# A nanobody interface on a BrnT family toxin

A loop tryptophan is the most distinctive residue of this site on the target, a bacterial BrnT family toxin. The starting nanobody meets it with both its framework and CDR2, the second of its three binding loops. All structures and effects on binding here are computed, not measured.

Target sequence: MVYTKNKSFSFEWDNLKSEKNLKKHGVSFELAMTVFDDPWAWITTDEKHSTVTEVREWIVGLSDNGVLVVVFTKRLHGKVYRIISARAASRRERRIYEDFKKLSF

Starting nanobody: QVQLVESGGGLVQPGGSLRLSCAASGFTFSFSSNYSVGWFRQAPGQGLEAVAAISLIGGSTYYADSVKGRFTISRDNSKNTLYLQMNSLRAEDTAVYYCAAASVLNPDSFRRLLYWGQGTLVTVSS

This is the structural model for those sequences.
């Protein structure tokens, strides 16, 4: 599945994985891609699940329905973002996300 | 060690313009994938207000409603510098302006980094 949300890059995912993710976590990949519009989102590398040829990253940000954690990888020199999984953020992850907005630590 | 230094503040008449700069130094701050950056302000007797932010991915921007259409945030990643162009300034824009940068080093460890500068004063007065 390929979605163009922004002219500078697009999204893709496996439809079967999207369906499984929705059943397991209650989060569609269509919802997940909206996190990438959040200027307050934070990103970090998922070192445990990255390989030399595929770097996996987490983005934590506000979607159209709550704060999510989305696992993704970049393809085609950053022109394509492949969504791998998505879930609601934990209370701890939400607090980290909110702390930057308020400069609260 | 990361440092943020704001500059460009000063006294300006209503309707005027200023451009704030935030120069960052430190090796890890130059990683484009790991930091969120923004401008905050604190008016006398008020709490902190988020003014503007810019995404590391895609360049999406946030602006407070009070500054939309007047302020523009931008970033030069090669110089590790964040900018805030302020046009059509009003008396209510008078505040100390801070830039801030935040990162999460590892999703498993709850380690966070927050850096912010000393601030630069903007006074809008006749």
């Amino acid at each position: 599945m390929v979605y163009t949300k922004n002219k500078s890059f697009s999204f893709e995912w496996d439809n079967l994985k999207s369906e499984k993710n929705l059943k397991k976590h209650g989060v569609s990949f269509e919802l997940a891609m909206t996190v990438f519009d959040d200027p307050w989102a934070w990103i970090t590398t998922d070192e445990k699940h990255s390989t030399v040829t595929e770097v996996r990253e987490w983005i934590v940000g506000l979607s159209d329905n709550g704060v999510l954690v989305v696992v993704f990888t970049k393809r085609l020199h950053g022109k394509v973002y492949r969504i791998i999984s998505a879930r609601a953020a934990s209370r701890r992850e939400r607090r980290i996300y909110e702390d930057f907005k308020k400069l609260s630590f | 060690q990361v440092q943020l230094v704001e500059s460009g503040g000063g006294l300006v008449q209503p309707g005027g313009s200023l451009r704030l700069s935030c120069a960052a130094s430190g090796f890890t701050f130059s990683f484009s994938s790991n930091y969120s950056v923004g401008w905050f302000r604190q008016a006398p007797g008020q709490g902190l207000e988020a003014v503007a932010a810019i995404s590391l991915i895609g360049g999406s921007t946030y602006y407070a409603d009070s500054v939309k259409g007047r302020f523009t945030i931008s970033r030069d990643n090669s110089k590790n510098t964040l900018y805030l162009q302020m046009n059509s300034l009003r008396a209510e824009d008078t505040a100390v302006y801070y830039c801030a940068a935040a990162s999460v080093l590892n999703p498993d460890s709850f380690r966070r980094l927050l850096y912010w500068g000393q601030g630069t004063l903007v006074t809008v007065s006749s």

Numbering is sequential along each chain and follows no antibody scheme. Names such as W40, the tryptophan above, always denote target residues, while "position" always refers to the binder. Each design is built on and compared with the baseline, the best sequence so far.

## The binding loops around W42 and F100

The first design swaps S to A at position 36, in CDR1, and is predicted to bind about as tightly as the baseline. Serine hydrogen-bonds to the A41 backbone and rests against F100. Alanine gives up the bond but adds contact with W42, which may offset the loss. The serine stays.

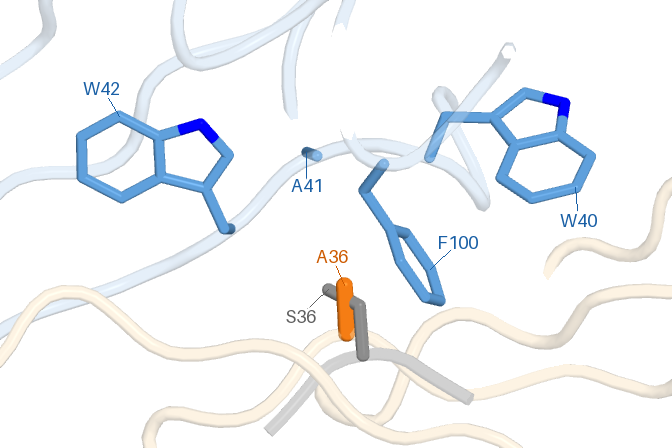
S to A at position 36, with the old side chain gray, the new one orange and target residues W40, A41, W42 and F100 blue. Here and below, any dashes link polar atoms that lie close in one sampled model; a bond that most other predictions lack is treated as absent in the text.

Swapping Y to R at position 62, V to W at position 104 and F to L at position 110 likely makes a looser binder. The CDR2 tyrosine covers P39 and W40, while in CDR3 the valine meets W42 and the phenylalanine meets R92 and I96. The variant cannot be placed reliably, and no single swap can be blamed.

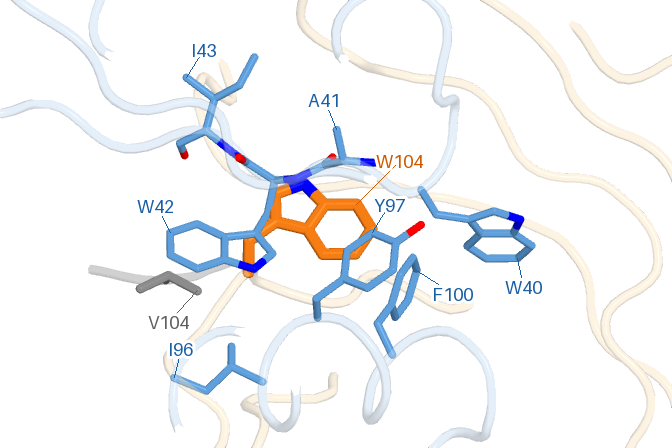
V to W at position 104, laid onto the baseline pose near W42, I43 and F100.

The variant with S to Y at position 33, G to I at position 58 and S to Y at position 60 is expected to bind less avidly. These small CDR1 and CDR2 residues only graze the target, around I43, F9 and D37 respectively. There may be little room for bulk, although the new binding geometry is uncertain.

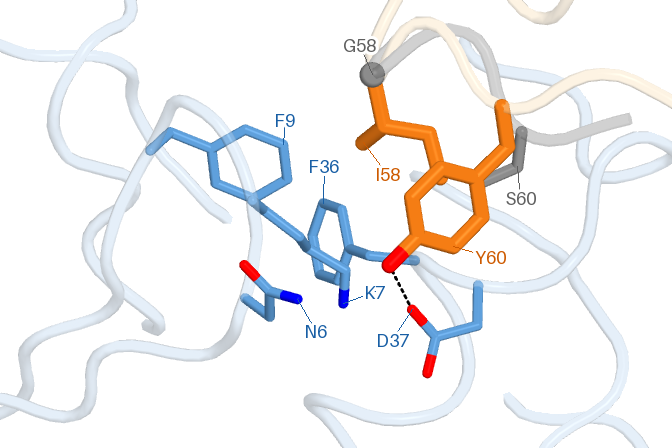
G to I at position 58 and S to Y at position 60, near F9, F36 and D37.

The sequence containing S to I at position 55 and A to W at position 102 binds more loosely in the prediction. The CDR2 serine brushes P39, and the CDR3 alanine lies against F100. Either larger side chain could crowd the interface, but no dependable pose emerges to show it.

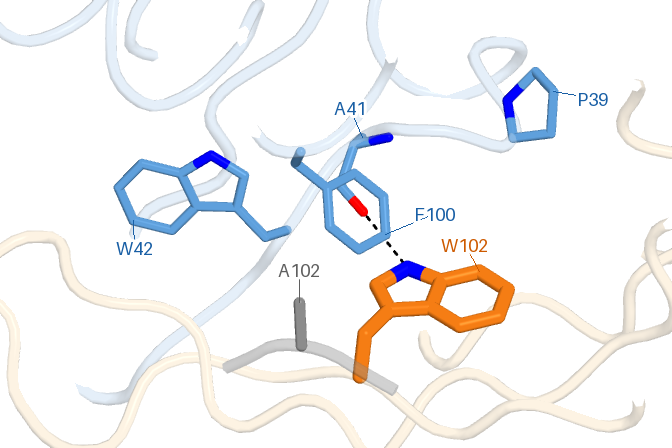
A to W at position 102, near A41, W42 and F100.

Next is A to L at position 102 alone, and the computed verdict is a gain. Both residues contact F100, so the longer hydrocarbon chain probably covers the same aromatic ring more fully. This design becomes the baseline.

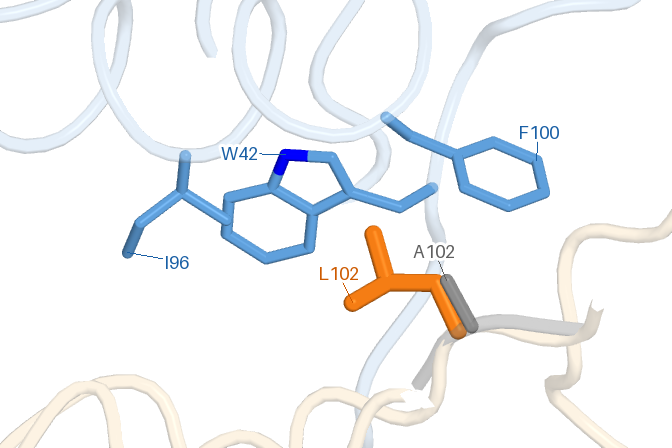
A to L at position 102, beside W42, I96 and F100.

The model suggests that S to W at position 36, S to A at position 109 and F to D at position 110 together leave affinity far lower. In the baseline, position 36 bonds to A41, the backbone at position 109 bonds to R92, and the phenylalanine nestles among W42, R92, E93 and I96. Replacing that ring with a negative charge near E93 is plausibly costly, as is bulk at position 36, but the pose is unresolved.

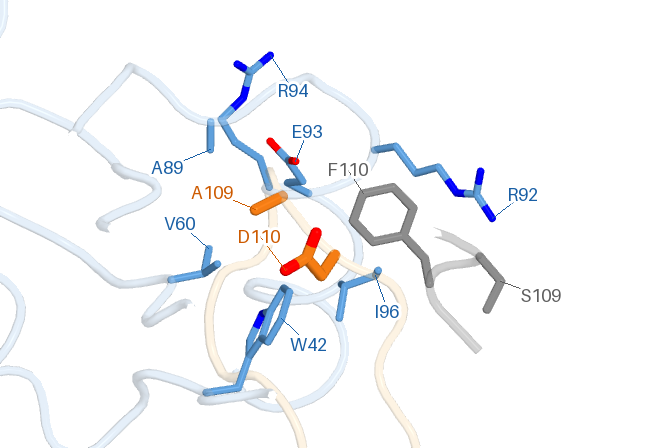
F to D at position 110 and S to A at position 109, laid onto the baseline pose near R92, E93 and I96.

## The F36 patch and the adjoining surface

With I to N at position 57, in CDR2, the binder is predicted to be looser than the baseline. Isoleucine sits in a hydrophobic patch formed by F9, F36, I43 and Y81. Asparagine retains only F9, suggesting that a polar amide suits this patch poorly.

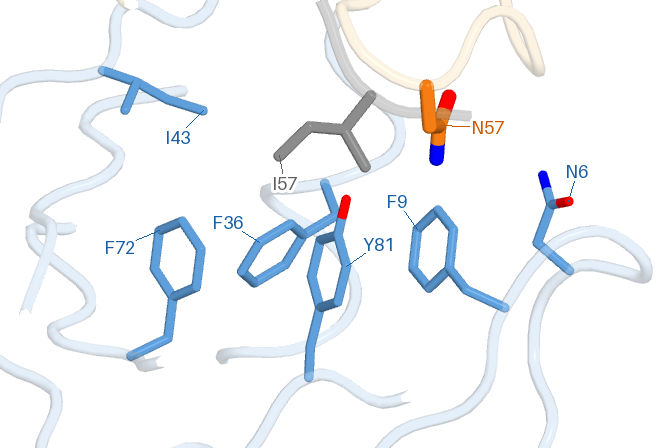
I to N at position 57, among F9, F36, I43 and Y81.

Swapping S to T at position 36, S to G at position 60 and L to I at position 105 likely makes a tighter binder. Threonine keeps the A41 bond and F100 contact while also reaching W40. In CDR3, position 105 goes from skimming T44 to bonding with it through the binder's backbone. Glycine largely releases D37, and CDR2 resettles: position 55 takes up D37, positions 55 and 58 hydrogen-bond to the F36 backbone, and positions 55 and 62 lose their P39 contacts. All three swaps carry forward, though this design cannot separate their contributions.

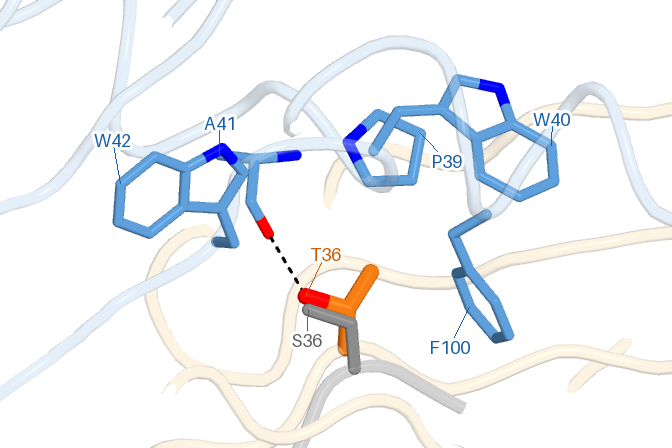
S to T at position 36, beside W40, A41 and F100.

The variant with L to F at position 102 and S to K at position 103 is expected to bind more avidly, and it becomes the baseline. Leucine meets only F100, whereas phenylalanine joins an aromatic cluster of W42, F100 and F105. Position 103 makes no lasting contact either way, so the ring is the likelier cause, though it is not tested alone.

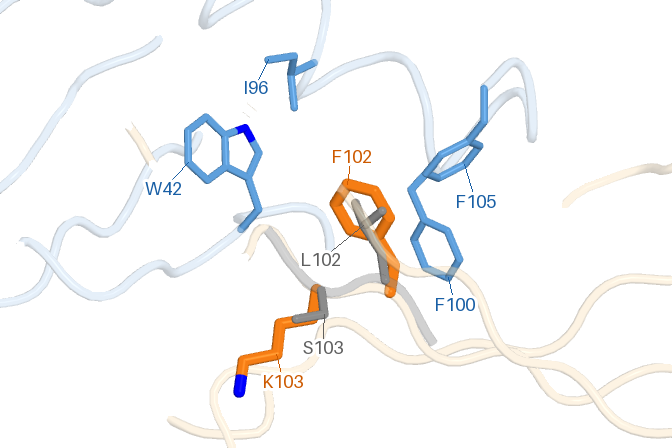
L to F at position 102 and S to K at position 103, near W42, F100 and F105.

## CDR2 beside D37 and P39

The sequence containing G to S at position 60 is predicted to bind far more loosely. The restored serine contacts D37 and bonds to its backbone, but position 55 loses D37, and positions 55 and 58 lose their bonds to F36. Glycine apparently permits a loop arrangement worth more than the added hydrogen bond.

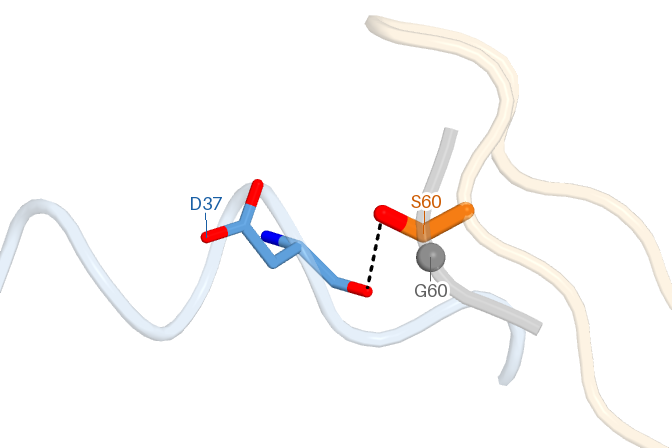
G to S at position 60, beside D37.

For I to T at position 54, the computed verdict is a large loss. Both residues merely skim P39, yet the binder shifts, and position 36 exchanges W40, A41 and F100 for a bond to the P39 backbone. The isoleucine may support the nanobody's own structure.

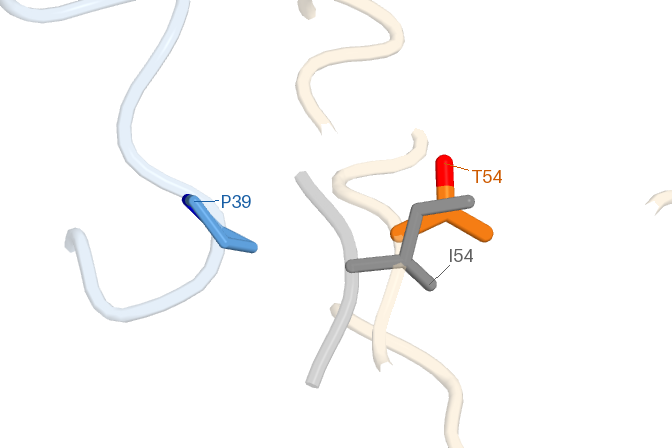
I to T at position 54, beside P39.

## The aromatic center and its rim

The model suggests that N to W at position 34, Y to V at position 62 and S to W at position 109 leave affinity far lower. In CDR1, tryptophan still touches E57 and K74 but lacks asparagine's hydrogen bonds to them. Position 62 keeps W40 while trading K101 for P39 and F105, and position 109 lets go of R92. The pose shifts too, stripping position 36 of its baseline contacts.

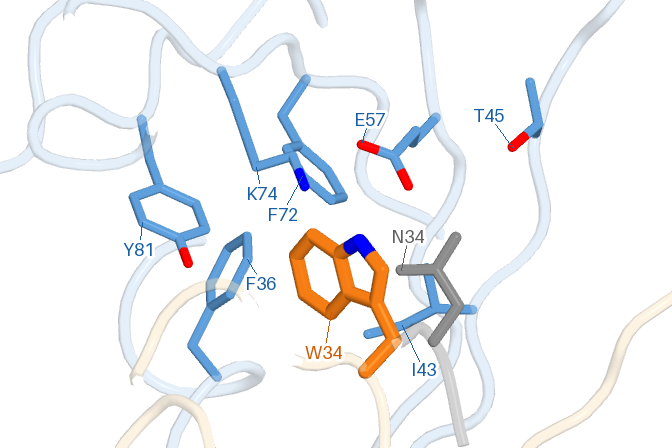
N to W at position 34, near I43, E57 and K74.

With F to R at position 102 and D to L at position 108, the predicted result is a much looser binder. Arginine leaves W42 and bonds to the A41 backbone, while the binder moves and position 36 loses A41, W40 and F100. Position 108 remains peripheral. A charge may suit the aromatic cluster poorly, though either swap could contribute.

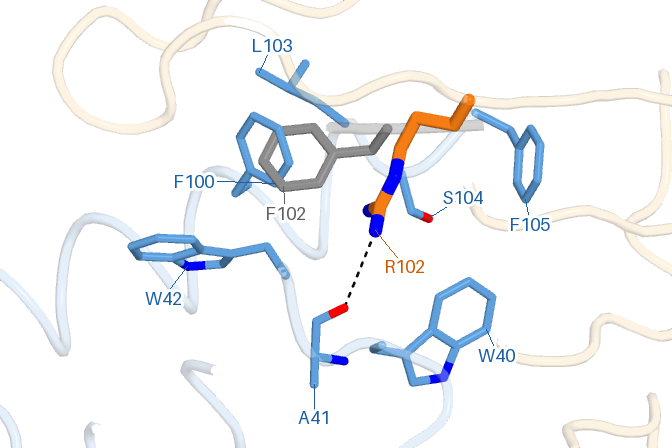
F to R at position 102, among A41, W42, F100 and F105.

Swapping I to W at position 54 and A to F at position 100 likely loosens binding greatly. Tryptophan finds no stable target contact, and the new CDR3 ring only grazes W40 and F100, where alanine sat snugly against F100. Position 36 again loses its partners in a shifted pose, perhaps because the added bulk reshapes the binding face.

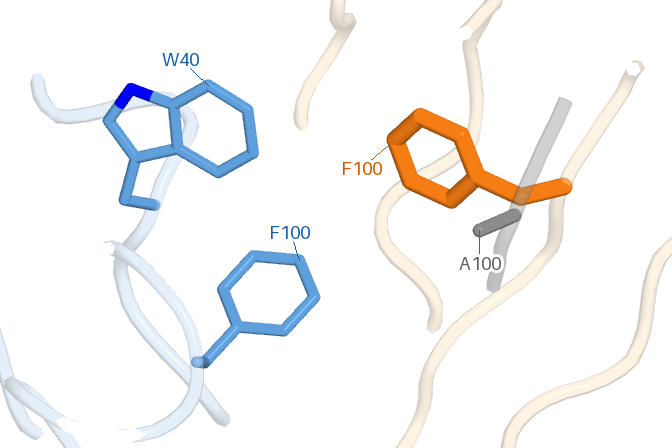
A to F at binder position 100, near target residues W40 and F100.

The variant with V to F at position 37, in CDR1, is expected to bind far less avidly. Neither residue does more than brush F100. Position 62 trades K101 for P39 and position 56 gains I43, but these contacts do not explain so large a loss.

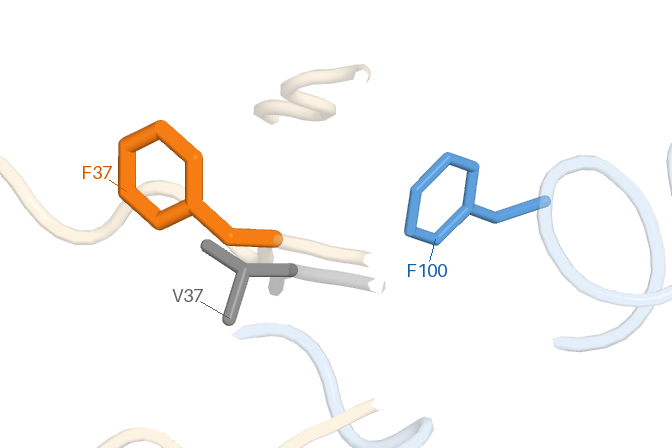
V to F at position 37, near F100.

## Along the target from W40 to D46

The sequence containing S to D at position 32, S to P at position 33 and P to G at position 107 binds far more loosely in the prediction. In CDR1, position 32 loses its backbone bond to K74, and the new proline makes only glancing contacts. In CDR3, the original proline lies against T44, D46 and W58, whereas glycine scarcely reaches T44 and may leave the loop more flexible. Position 102 also loses W42.

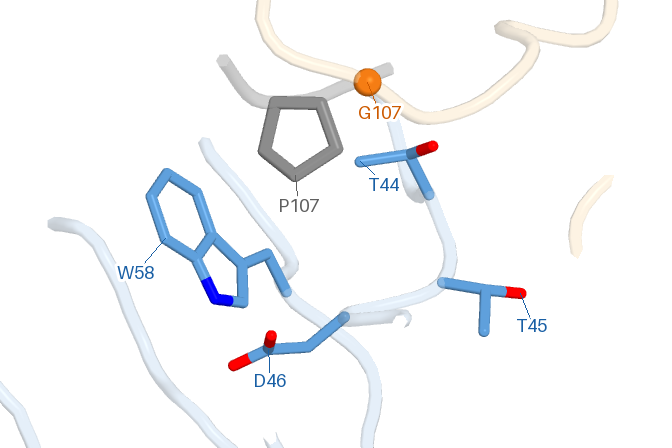
P to G at position 107, near T44, D46 and W58.

For S to P at position 30, V to I at position 104 and R to P at position 112, the computed verdict is a loss. Position 30 stays off the target, and position 104 keeps W42 and T44. Position 112, in CDR3, loses I96 and its salt bridge to D99, a plausible cause that this design does not isolate.

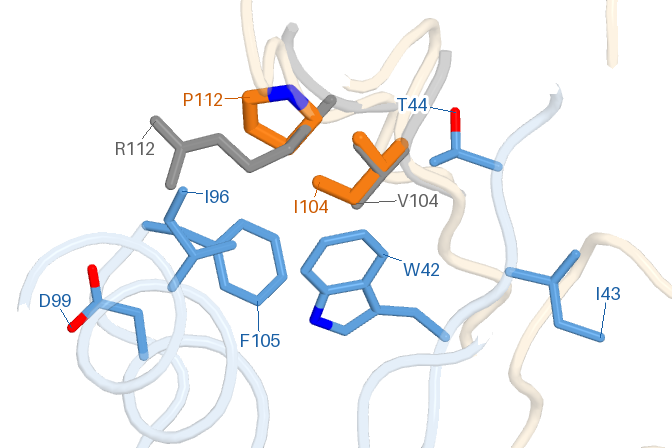
V to I at position 104 and R to P at position 112, near W42, T44, I96 and D99.

The model suggests that T to F at position 36 and Y to I at position 62 leave affinity far lower. Both original residues contact W40, and the threonine also bonds to A41. Phenylalanine lacks a hydroxyl and may be too large here, but there is no trustworthy pose to confirm this.

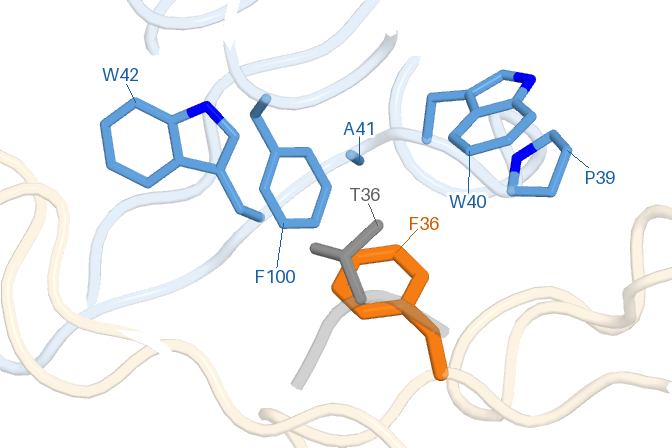
T to F at position 36, near W40, A41 and F100.

## The whole interface

The best design combines S to T at position 36, S to G at position 60, A to F at position 102, S to K at position 103 and L to I at position 105. It is predicted to bind far more tightly than the start, with a confidently modelled interface.

Final nanobody: QVQLVESGGGLVQPGGSLRLSCAASGFTFSFSSNYTVGWFRQAPGQGLEAVAAISLIGGGTYYADSVKGRFTISRDNSKNTLYLQMNSLRAEDTAVYYCAAFKVINPDSFRRLLYWGQGTLVTVSS

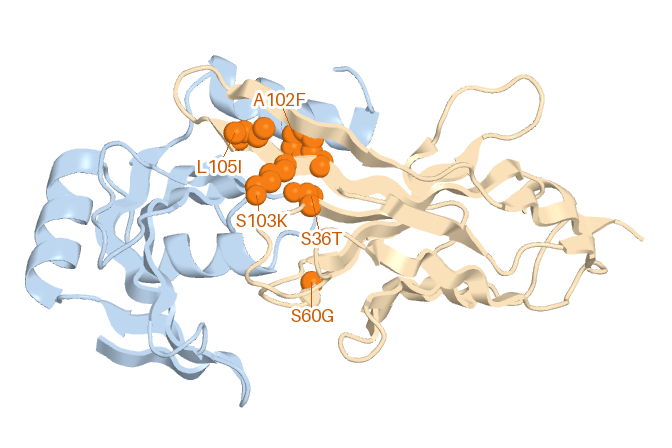
The final complex, with the target pale blue, the binder pale orange and side chains that differ from the start as orange spheres.

The predictions favor close hydrophobic coverage of this target: phenylalanine at position 102 among W42, F100 and F105, isoleucine at position 57 in the F36 patch, and phenylalanine at position 110 against I96. Tyrosine at position 62 and the framework cover W40, and proline at position 107 meets W58.

They also favor a small residue at position 36, with threonine bonding to A41 in the best design, and glycine at position 60, which appears to let CDR2 bond to the F36 backbone. At the rim, asparagine at position 34 pairs with E57 and K74, and arginine at position 112 with D99. Several of these preferences rest only on combined swaps.

The predictions disfavor polar or charged groups in the hydrophobic patches, and designs with large rings at positions 36 and 100. They also argue for keeping valine at position 37 and isoleucine at position 54, since a residue that hardly meets the target is not necessarily free to change.